# Design review: a nanobody against ribosomal protein eL13

## The starting design

The target was large ribosomal subunit protein eL13 from the TACK group of archaea, possibly a single domain of it, and the binder was a 126-residue nanobody. All structures and binding outcomes here are computational estimates, and none was measured.

Target sequence: MEPPKAIVKKPRLVKLGPVDPGVRRGRGFSLGELAEAGLDAKKARKLGLHVDTRRRTVHPWNVEALKKYIERLREAGVEV

Starting design: EVQLVESGGGVVQPGGSLRLSCAASGFTISDYQMYWYRQAAGIERELIASIIPVGFPFYVDSVKGRFTISRDNSENTMYLQMNSLRAEDTGLYYCAKYRGDIKEPHPSYSQDDYVWGQGTLVTVSS

Co-folded model of the target and the binder:
């Protein structure tokens, strides 16, 4: 599973591949979203996550995507 | 100026192996998610593997178990070890990275926002 990308609106289904189908305004995860998943900006970037320090919103779907990603990395033996 | 240069392509028989290199300059390779893509004739480029800054690799199903992505940070170079090659692996292989500074991301996820190498040709034929 590739690193998740922050979503501002409900995403379209993407078959395979890392390319987001053009969802706009998803610049990166907010600091609040990262904090909910137990991450700071430095750690998030090391895990391949994009950070947007200007966003102040916390979307539950972004937090869920982060937590699922972290869980999968931990299962694969990555220290988070 | 950021540059990526692929090398190591060639002609091999099915079942053979090749190791591709992606030499990076103008940035530190371990700060970015790095990608391998390939393009067969008449088809769009397809992602095949990537590696995130912490060093964890990702693969698409068609290459999983056969290809291994790695990097040597002291050489600022990424590699793709390709084993058990098949005719359908034939194509032009590119490495890529996000064009912008990792600390100032723009939310475009289009391939237009990546820096690409010129590619290295892999031909698998009997």
């Amino acid at each position: 599973m590739e690193p998740p990308k922050a979503i501002v609106k409900k995403p379209r289904l993407v078959k395979l591949g890392p390319v987001d189908p053009g969802v706009r305004r998803g610049r990166g995860f907010s600091l609040g979203e990262l904090a909910e998943a137990g991450l700071d900006a430095k750690k998030a970037r090391k895990l391949g996550l994009h950070v947007d320090t200007r966003r102040r919103t916390v979307h539950p779907w972004n937090v869920e995507a982060l937590k699922k990603y972290i869980e999968r990395l931990r299962e694969a033996g990555v220290e988070v | 100026e950021v540059q990526l240069v692929e090398s190591g392509g060639g002609v091999v028989q099915p079942g053979g192996s090749l190791r591709l290199s992606c030499a990076a300059s103008g940035f530190t390779i371990s700060d970015y998610q790095m990608y391998w893509y390939r393009q067969a004739a008449g088809i769009e480029r397809e992602l095949i593997a990537s590696i995130i800054p912490v060093g964890f690799p990702f693969y698409v199903d068609s290459v999983k178990g056969r290809f291994t992505i790695s990097r040597d940070n002291s050489e600022n170079t990424m590699y793709l070890q390709m084993n058990s090659l098949r005719a359908e692996d034939t194509g032009l292989y590119y490495c890529a990275k996000y064009r912008g500074d990792i600390k100032e991301p723009h939310p475009s996820y289009s391939q237009d926002d990546y820096v690409w190498g010129q590619g290295t040709l892999v031909t698998v034929s009997s």

Numbering is sequential along each chain and follows no antibody scheme. Target residues are labelled as such, and all others are the binder's.

The starting design sat mainly on its CDR2. F58 lay against target M1, E2, P3 and Y69, where the target's N-terminus meets a helix, and F56 covered the hydrophobic target residues L73, A76 and V78. I52, P53 and V54 ran along target K46 to G48, with a hydrogen bond joining the backbones of V54 and target K46. S50 and the CDR1 residue Q33 both hydrogen-bonded to target E2. From CDR3, Y109 rested on target K5, G26 and H50.

Each mutant was made from, and compared with, the best design up to that point, called the reference.

## The CDR2 face and the CDR3 loop

Carrying S50Y/P53L/Y109G, the binder was predicted to bind about as well as the reference, which remained the starting design. Y50 lost the hydrogen bond to target E2, L53 still met target K46, and G109 kept none of the tyrosine's contacts. The binder shifted, bringing V54 onto target V78 and P107 onto target H50, which may have offset the losses.

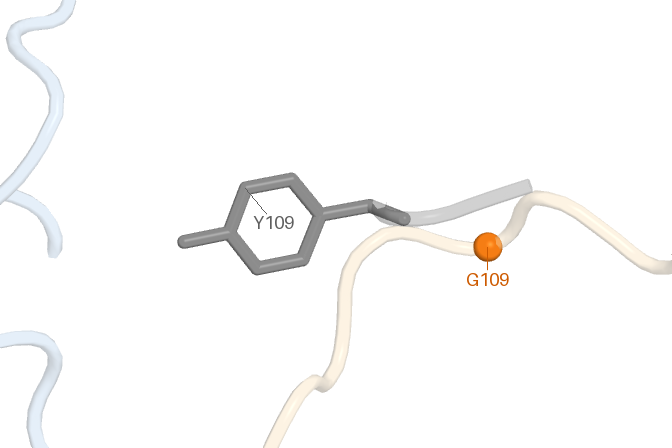
Y109G is shown with the old binder laid onto the new pose and no target residue near enough to draw; in close-ups, old side chains are gray, new ones orange and target residues blue. The close-ups each come from a single predicted structure, whose polar contacts are dashed; only those that persist from model to model count as bonds in the text.

Predicted affinity fell sharply following P53L/F56Y/Y109D. The mutant could not be placed reliably on the target, so its contacts are unknown. F56Y added a hydroxyl beside a hydrophobic patch, and Y109D replaced a contacting ring with a short acid. Either might have been costly, since polar groups shed water reluctantly.

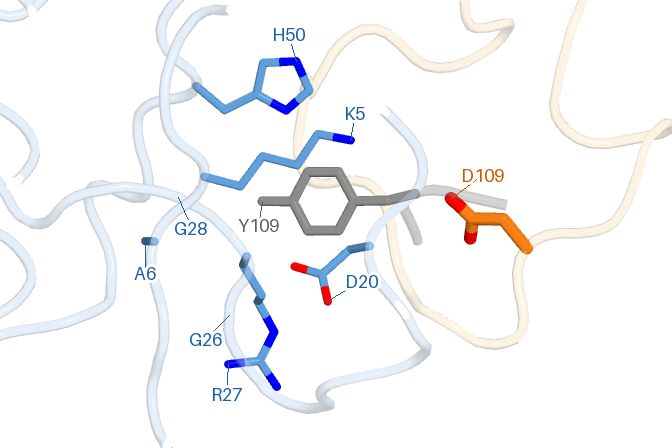
Y109D, with the mutant laid onto the earlier pose, near target K5, G26, R27 and H50.

In terms of predicted binding, F58H/P105N/Y109F made the binder far inferior to the reference. Again no dependable complex emerged. P105 had only grazed the target and Y109F preserved the ring, so suspicion falls on the more polar histidine at 58, where phenylalanine had covered target M1 to P3 and Y69.

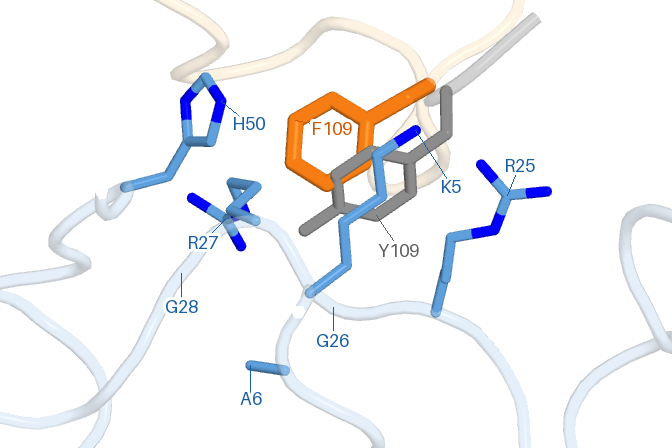
Y109F beside target K5, R25, G26, R27 and H50.

With Q33M/I52P/F58L, the binder was expected to bind far worse than the reference. Its position was unresolved, but all the replaced residues had touched target P3. Methionine could not reproduce the glutamine's hydrogen bond, proline may have distorted CDR2, and leucine offered no flat aromatic face.

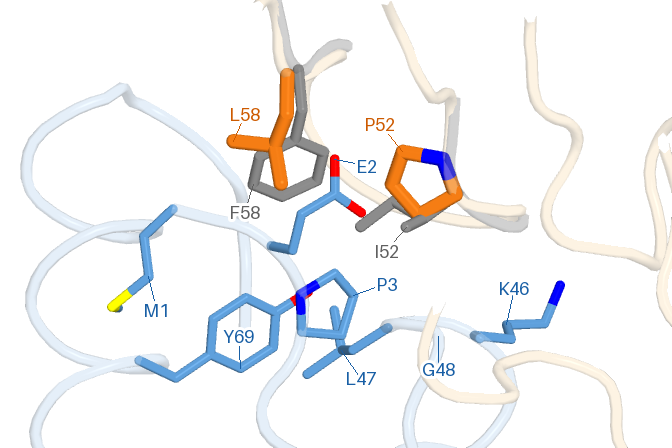
F58L and I52P, with the mutant laid onto the earlier pose, among target M1, E2, P3, L47, G48 and Y69.

Modelled affinity rose following S50K/F56H/K103E, and this mutant became the reference. K50 formed a salt bridge with target E2 in place of the serine's hydrogen bond. K103 had merely brushed the like-charged target R45, whereas E103 lay against it and made a backbone hydrogen bond. H56 kept target L73 and V78 but left A76. Better charge matching plausibly outweighed the lost contacts, including those of Q33 with target E2 and P3, though no mutation was tested alone.

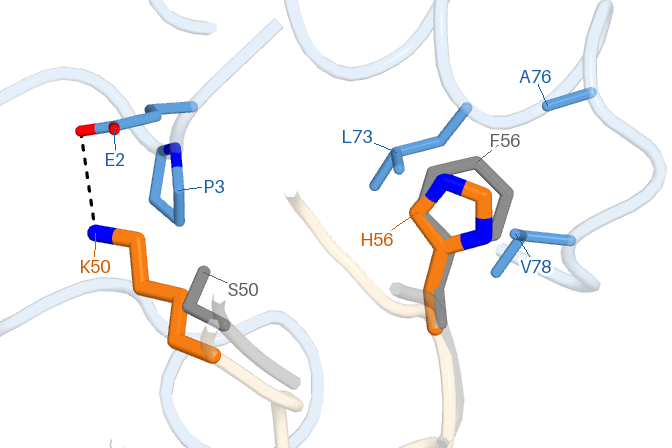
F56H and S50K with target E2, P3, L73, A76 and V78.

## The target's R25 to R27 stretch and neighbouring contacts

For binding the target, D31W/H106T/Y109W was predicted to be far inferior to the new reference. No trustworthy pose was found. D31 had made no lasting contact, but H106 had leaned on target H50 and paired its backbone with that of target R27. Y109 had touched target K5 and R25 and hydrogen-bonded to the backbone of target G26. A branched threonine and a bulkier tryptophan may have unsettled this part of CDR3.

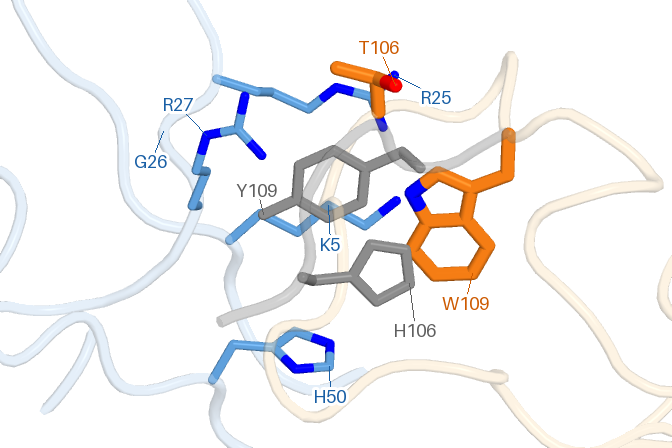
Y109W and H106T, with the mutant laid onto the earlier pose, beside target K5, R25, G26, R27 and H50.

Carrying I52F/S108Y/Y109N, the binder was predicted to bind much more weakly. Its placement was uncertain, leaving only the old contacts as a guide. I52 had fitted against target L47 and G48, where a phenyl ring may have been too large. S108 had been free of steady contact, and Y109N removed a contacting ring.

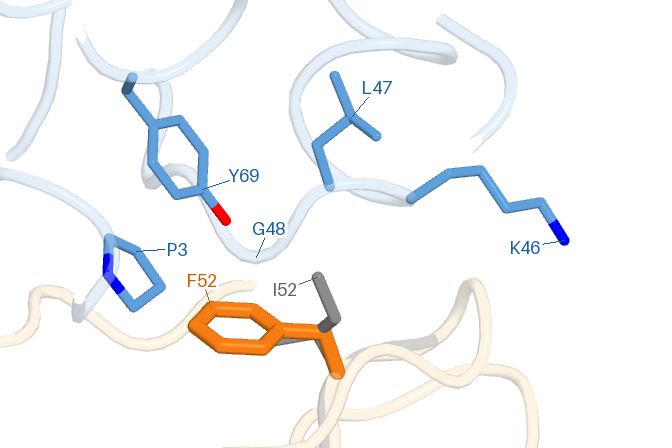
I52F, with the mutant laid onto the earlier pose, near target P3, K46, L47, G48 and Y69.

Computed affinity dropped steeply after Q33M/F58L/H106A. The complex could not be modelled with confidence. Q33 was marginal in this reference, so the likelier costs were the loss of the F58 ring from the target's N-terminus and of the H106 ring from target H50.

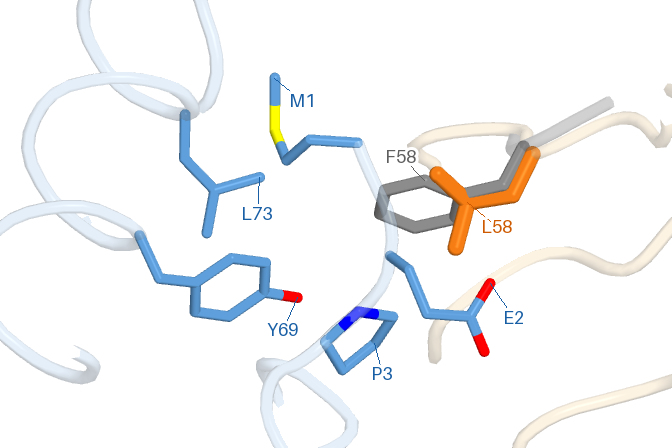
F58L with target M1, E2, P3, Y69 and L73.

P53Q/H106E/Y109V left the binder far below the reference in predicted binding. It too lacked a well-defined pose. P53 had rested on target K46 and may have helped hold the shape of CDR2, although leucine there had been tolerated in another combination. Removing the rings at 106 and 109 together could also have cost CDR3 its footing.

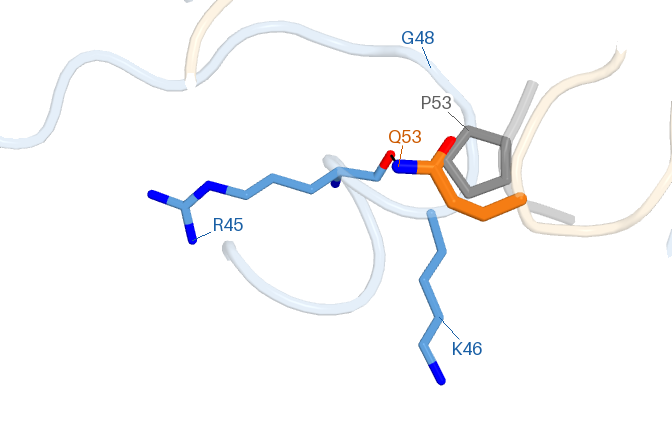
P53Q beside target R45, K46 and G48.

## The polar surface around target E2, K5 and H50

With Y35H/K50S/Y98E, the binder was predicted to bind far better, and these mutations were carried forward. Y98 had made no steady contact, but E98 formed a salt bridge with target K5 and both touched and hydrogen-bonded to target H50. The restored S50 traded the lysine's salt bridge for a hydrogen bond to target E2, which H35 only grazed.

The pose shifted as well. Framework residue L47 reached target E2, and Q33 and I52 regained target P3, while V54 left target L47 and V78 and Y109 left target K5. An acid placed beside a lysine and a histidine is the most natural explanation for the gain, but its share was not isolated.

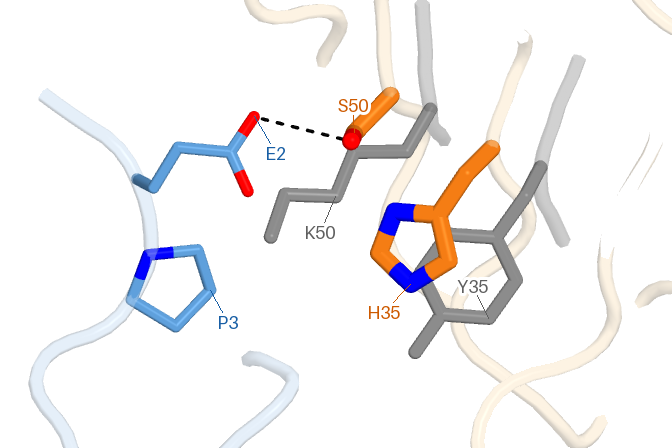
K50S and Y35H with target E2 and P3.

Against this reference, predicted affinity decreased greatly following S50M/H56Y/P105S. M50 lay on target E2 and P3 without the serine's hydrogen bond, Y56 added target A76, and position 105 stayed peripheral. The binder moved, taking L47 off target E2, and Q33 and I52 off target P3. New contacts elsewhere apparently did not repay that disturbance at the target's N-terminus.

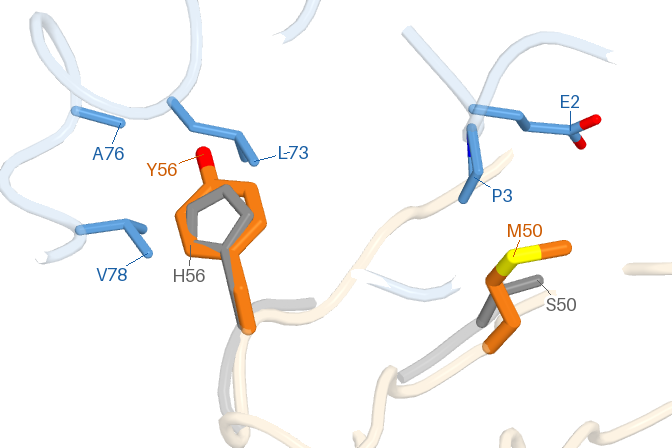
H56Y and S50M with target E2, P3, L73, A76 and V78.

In modelled binding, F58L/E98D/Q111E made the binder far inferior. L58 retained target M1 to P3 but no longer reached the helix at target Y69 and L73. D98, shorter than glutamate by a methylene, kept the hydrogen bond to target H50 but lost the salt bridge to target K5. Position 111 gave up only a faint contact with target R25. Insufficient reach at 58 and 98 seems the likely problem.

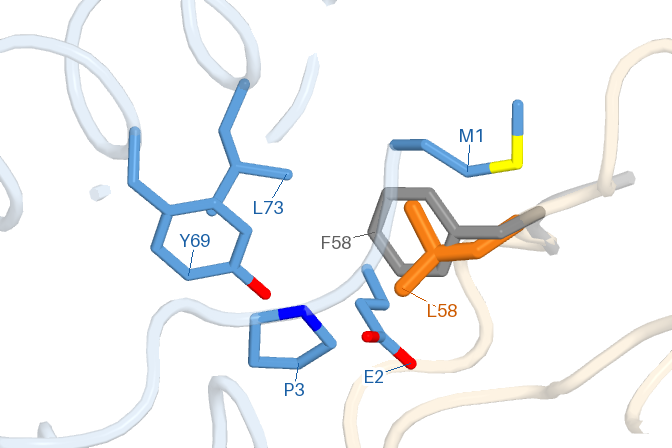
F58L with target M1, E2, P3, Y69 and L73.

Carrying E98W/D101Y/S108E, the binder was expected to bind far worse. W98 touched target R27 and H50 but made neither of the glutamate's polar bonds. D101 had formed a salt bridge with target R45 and a hydrogen bond to the backbone of target V51, whereas Y101 had no stable contact. R99 also lost its hold on target R27 and H50. Although E108 met target R24, aromatic rings appeared to be poor substitutes for acids on this basic surface.

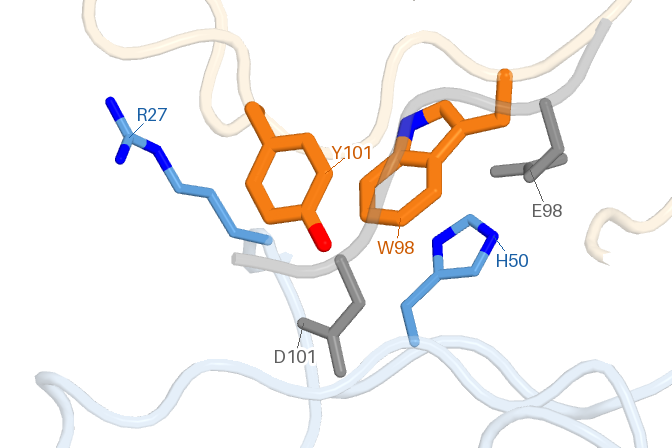
D101Y and E98W, with the old binder laid onto the new pose, beside target R27 and H50.

## CDR1, the patch at target Y69 and the flanking CDR3

Predicted affinity increased following Q33N/I102T/E103D, making this mutant the reference. Q33 had rested on target P3, while the shorter N33 lay against target G48 and hydrogen-bonded to its backbone. T102 skimmed target R27 as isoleucine had, and D103 made no steady contact. R99 lost a hydrogen bond to target H50. The new bond from N33 is the most visible candidate for the gain, though the CDR3 mutations may have contributed indirectly.

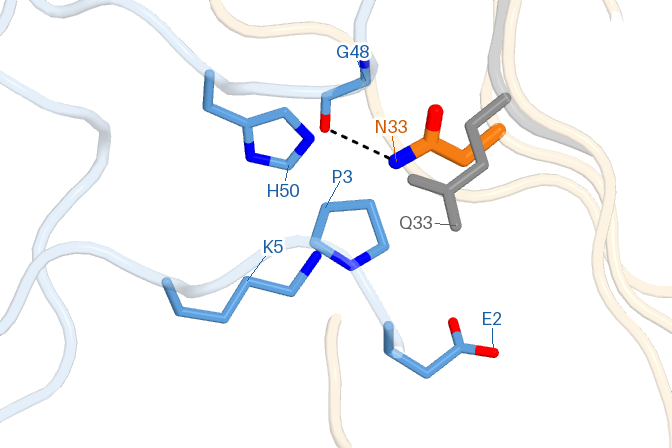
Q33N among target E2, P3, K5, G48 and H50.

N33M/H56F/F58Y made the binder far inferior to that reference in predicted binding. The model placed it on a different surface, with M33 on target I7, V23 and R24, F56 on target P60 and W61, and Y58 hydrogen-bonded to target D20. Phenylalanine at 56 had suited the original site in the starting design, so losing the amide at 33 or adding a hydroxyl at 58 more plausibly displaced it.

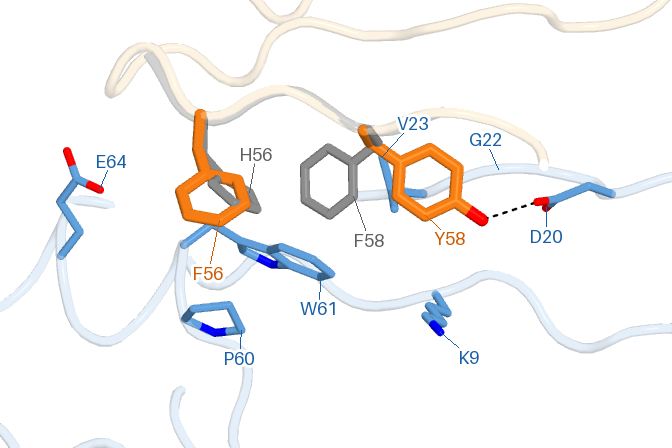
F58Y and H56F, with the old binder laid onto the new pose, near target D20, G22, V23, P60 and W61.

With F58I/R99K/P105V, the binder was computed to bind much worse. No reliable arrangement was obtained. P105 had no steady contact to lose, but F58 had spanned the target's N-terminus and helix, and R99 had engaged target H50 and the backbone of target R27. Isoleucine preserves hydrophobicity and lysine preserves charge, yet neither may have supplied the shape needed.

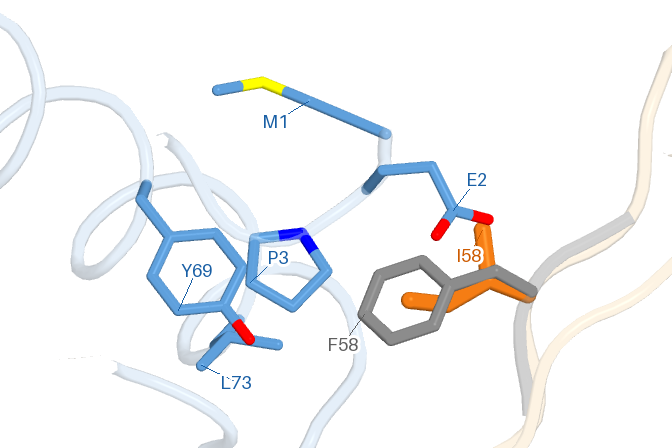
F58I, with the mutant laid onto the earlier pose, beside target M1, E2, P3, Y69 and L73.

Expected affinity fell a long way following F58E/E98N/D113Q. E58 gained a salt bridge to target R72 but kept only target M1 of the ring's partners. Neutral N98 still hydrogen-bonded to target H50, without the salt bridge to target K5, and Q113 made only glancing contact. S50 and D101 also lost their hydrogen bonds. The new charge pair seemingly could not make up for these losses.

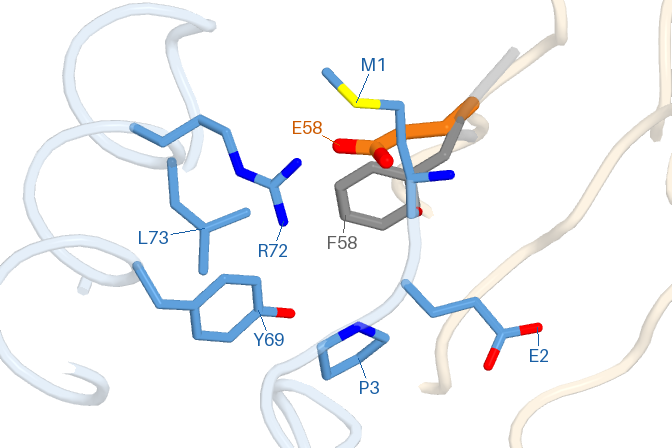
F58E with target M1, E2, P3, Y69, R72 and L73.

In terms of predicted binding, N33W/F58V/D101Y left the binder far behind the reference. Its pose could not be established. The mutations removed the amide that bonded to target G48, the ring that covered target P3 and Y69, and the acid that paired with target R45, and any of these could have contributed.

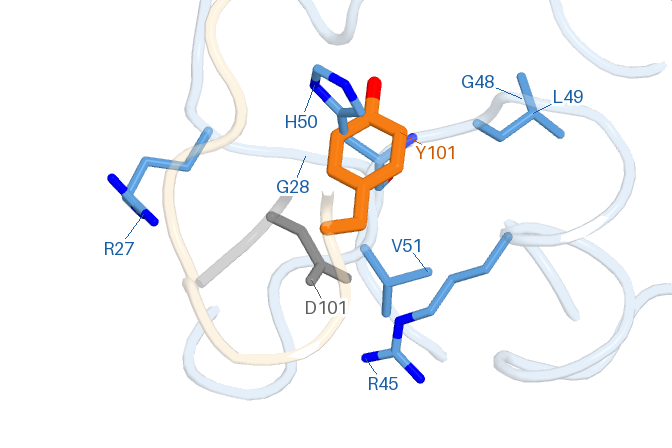
D101Y, with the mutant laid onto the earlier pose, near target R27, R45, H50 and V51.

## The best design and what the target favors

The best design overall was the mutant produced by Q33N/I102T/E103D. It differed from the start by Q33N/Y35H/F56H/Y98E/I102T/K103D, position 50 having returned to serine. It was predicted to bind far better than the start, and its interface was modelled with confidence.

Final design: EVQLVESGGGVVQPGGSLRLSCAASGFTISDYNMHWYRQAAGIERELIASIIPVGHPFYVDSVKGRFTISRDNSENTMYLQMNSLRAEDTGLYYCAKERGDTDEPHPSYSQDDYVWGQGTLVTVSS

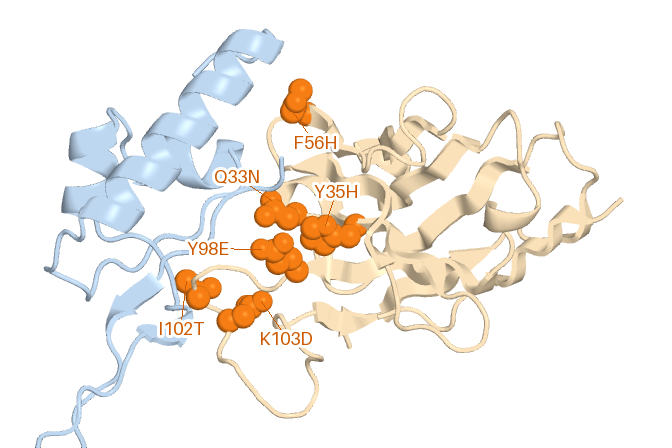
The whole final complex, with the target pale blue, the binder pale orange and the side chains that differ from the start as orange spheres.

The predictions favor a largely hydrophobic CDR2, with phenylalanine at 58 bridging the target's N-terminus and target Y69 and L73. Every mutant that replaced it fared far worse, although each carried other mutations too. I52, P53 and V54 follow target K46 to G48, and a ring at 56, histidine in the best design, covers target L73 and V78. Compact hydrogen-bond donors complete this side: asparagine at 33 for target G48 and serine at 50 for target E2, where lysine was also compatible.

In CDR3, they favor acids that reach the target's basic residues: E98 to target K5, D101 to target R45 and D112 to target R25, with R99 holding target H50 and the backbone of target R27. They argue against combinations that replace F58, shorten or neutralize E98, or put aromatic bulk at 52 or 101. Changes at 106 and 109 also call for caution, although one mutant lost Y109 at no predicted cost. Because mutations always came in groups, these preferences for single positions remain inferences.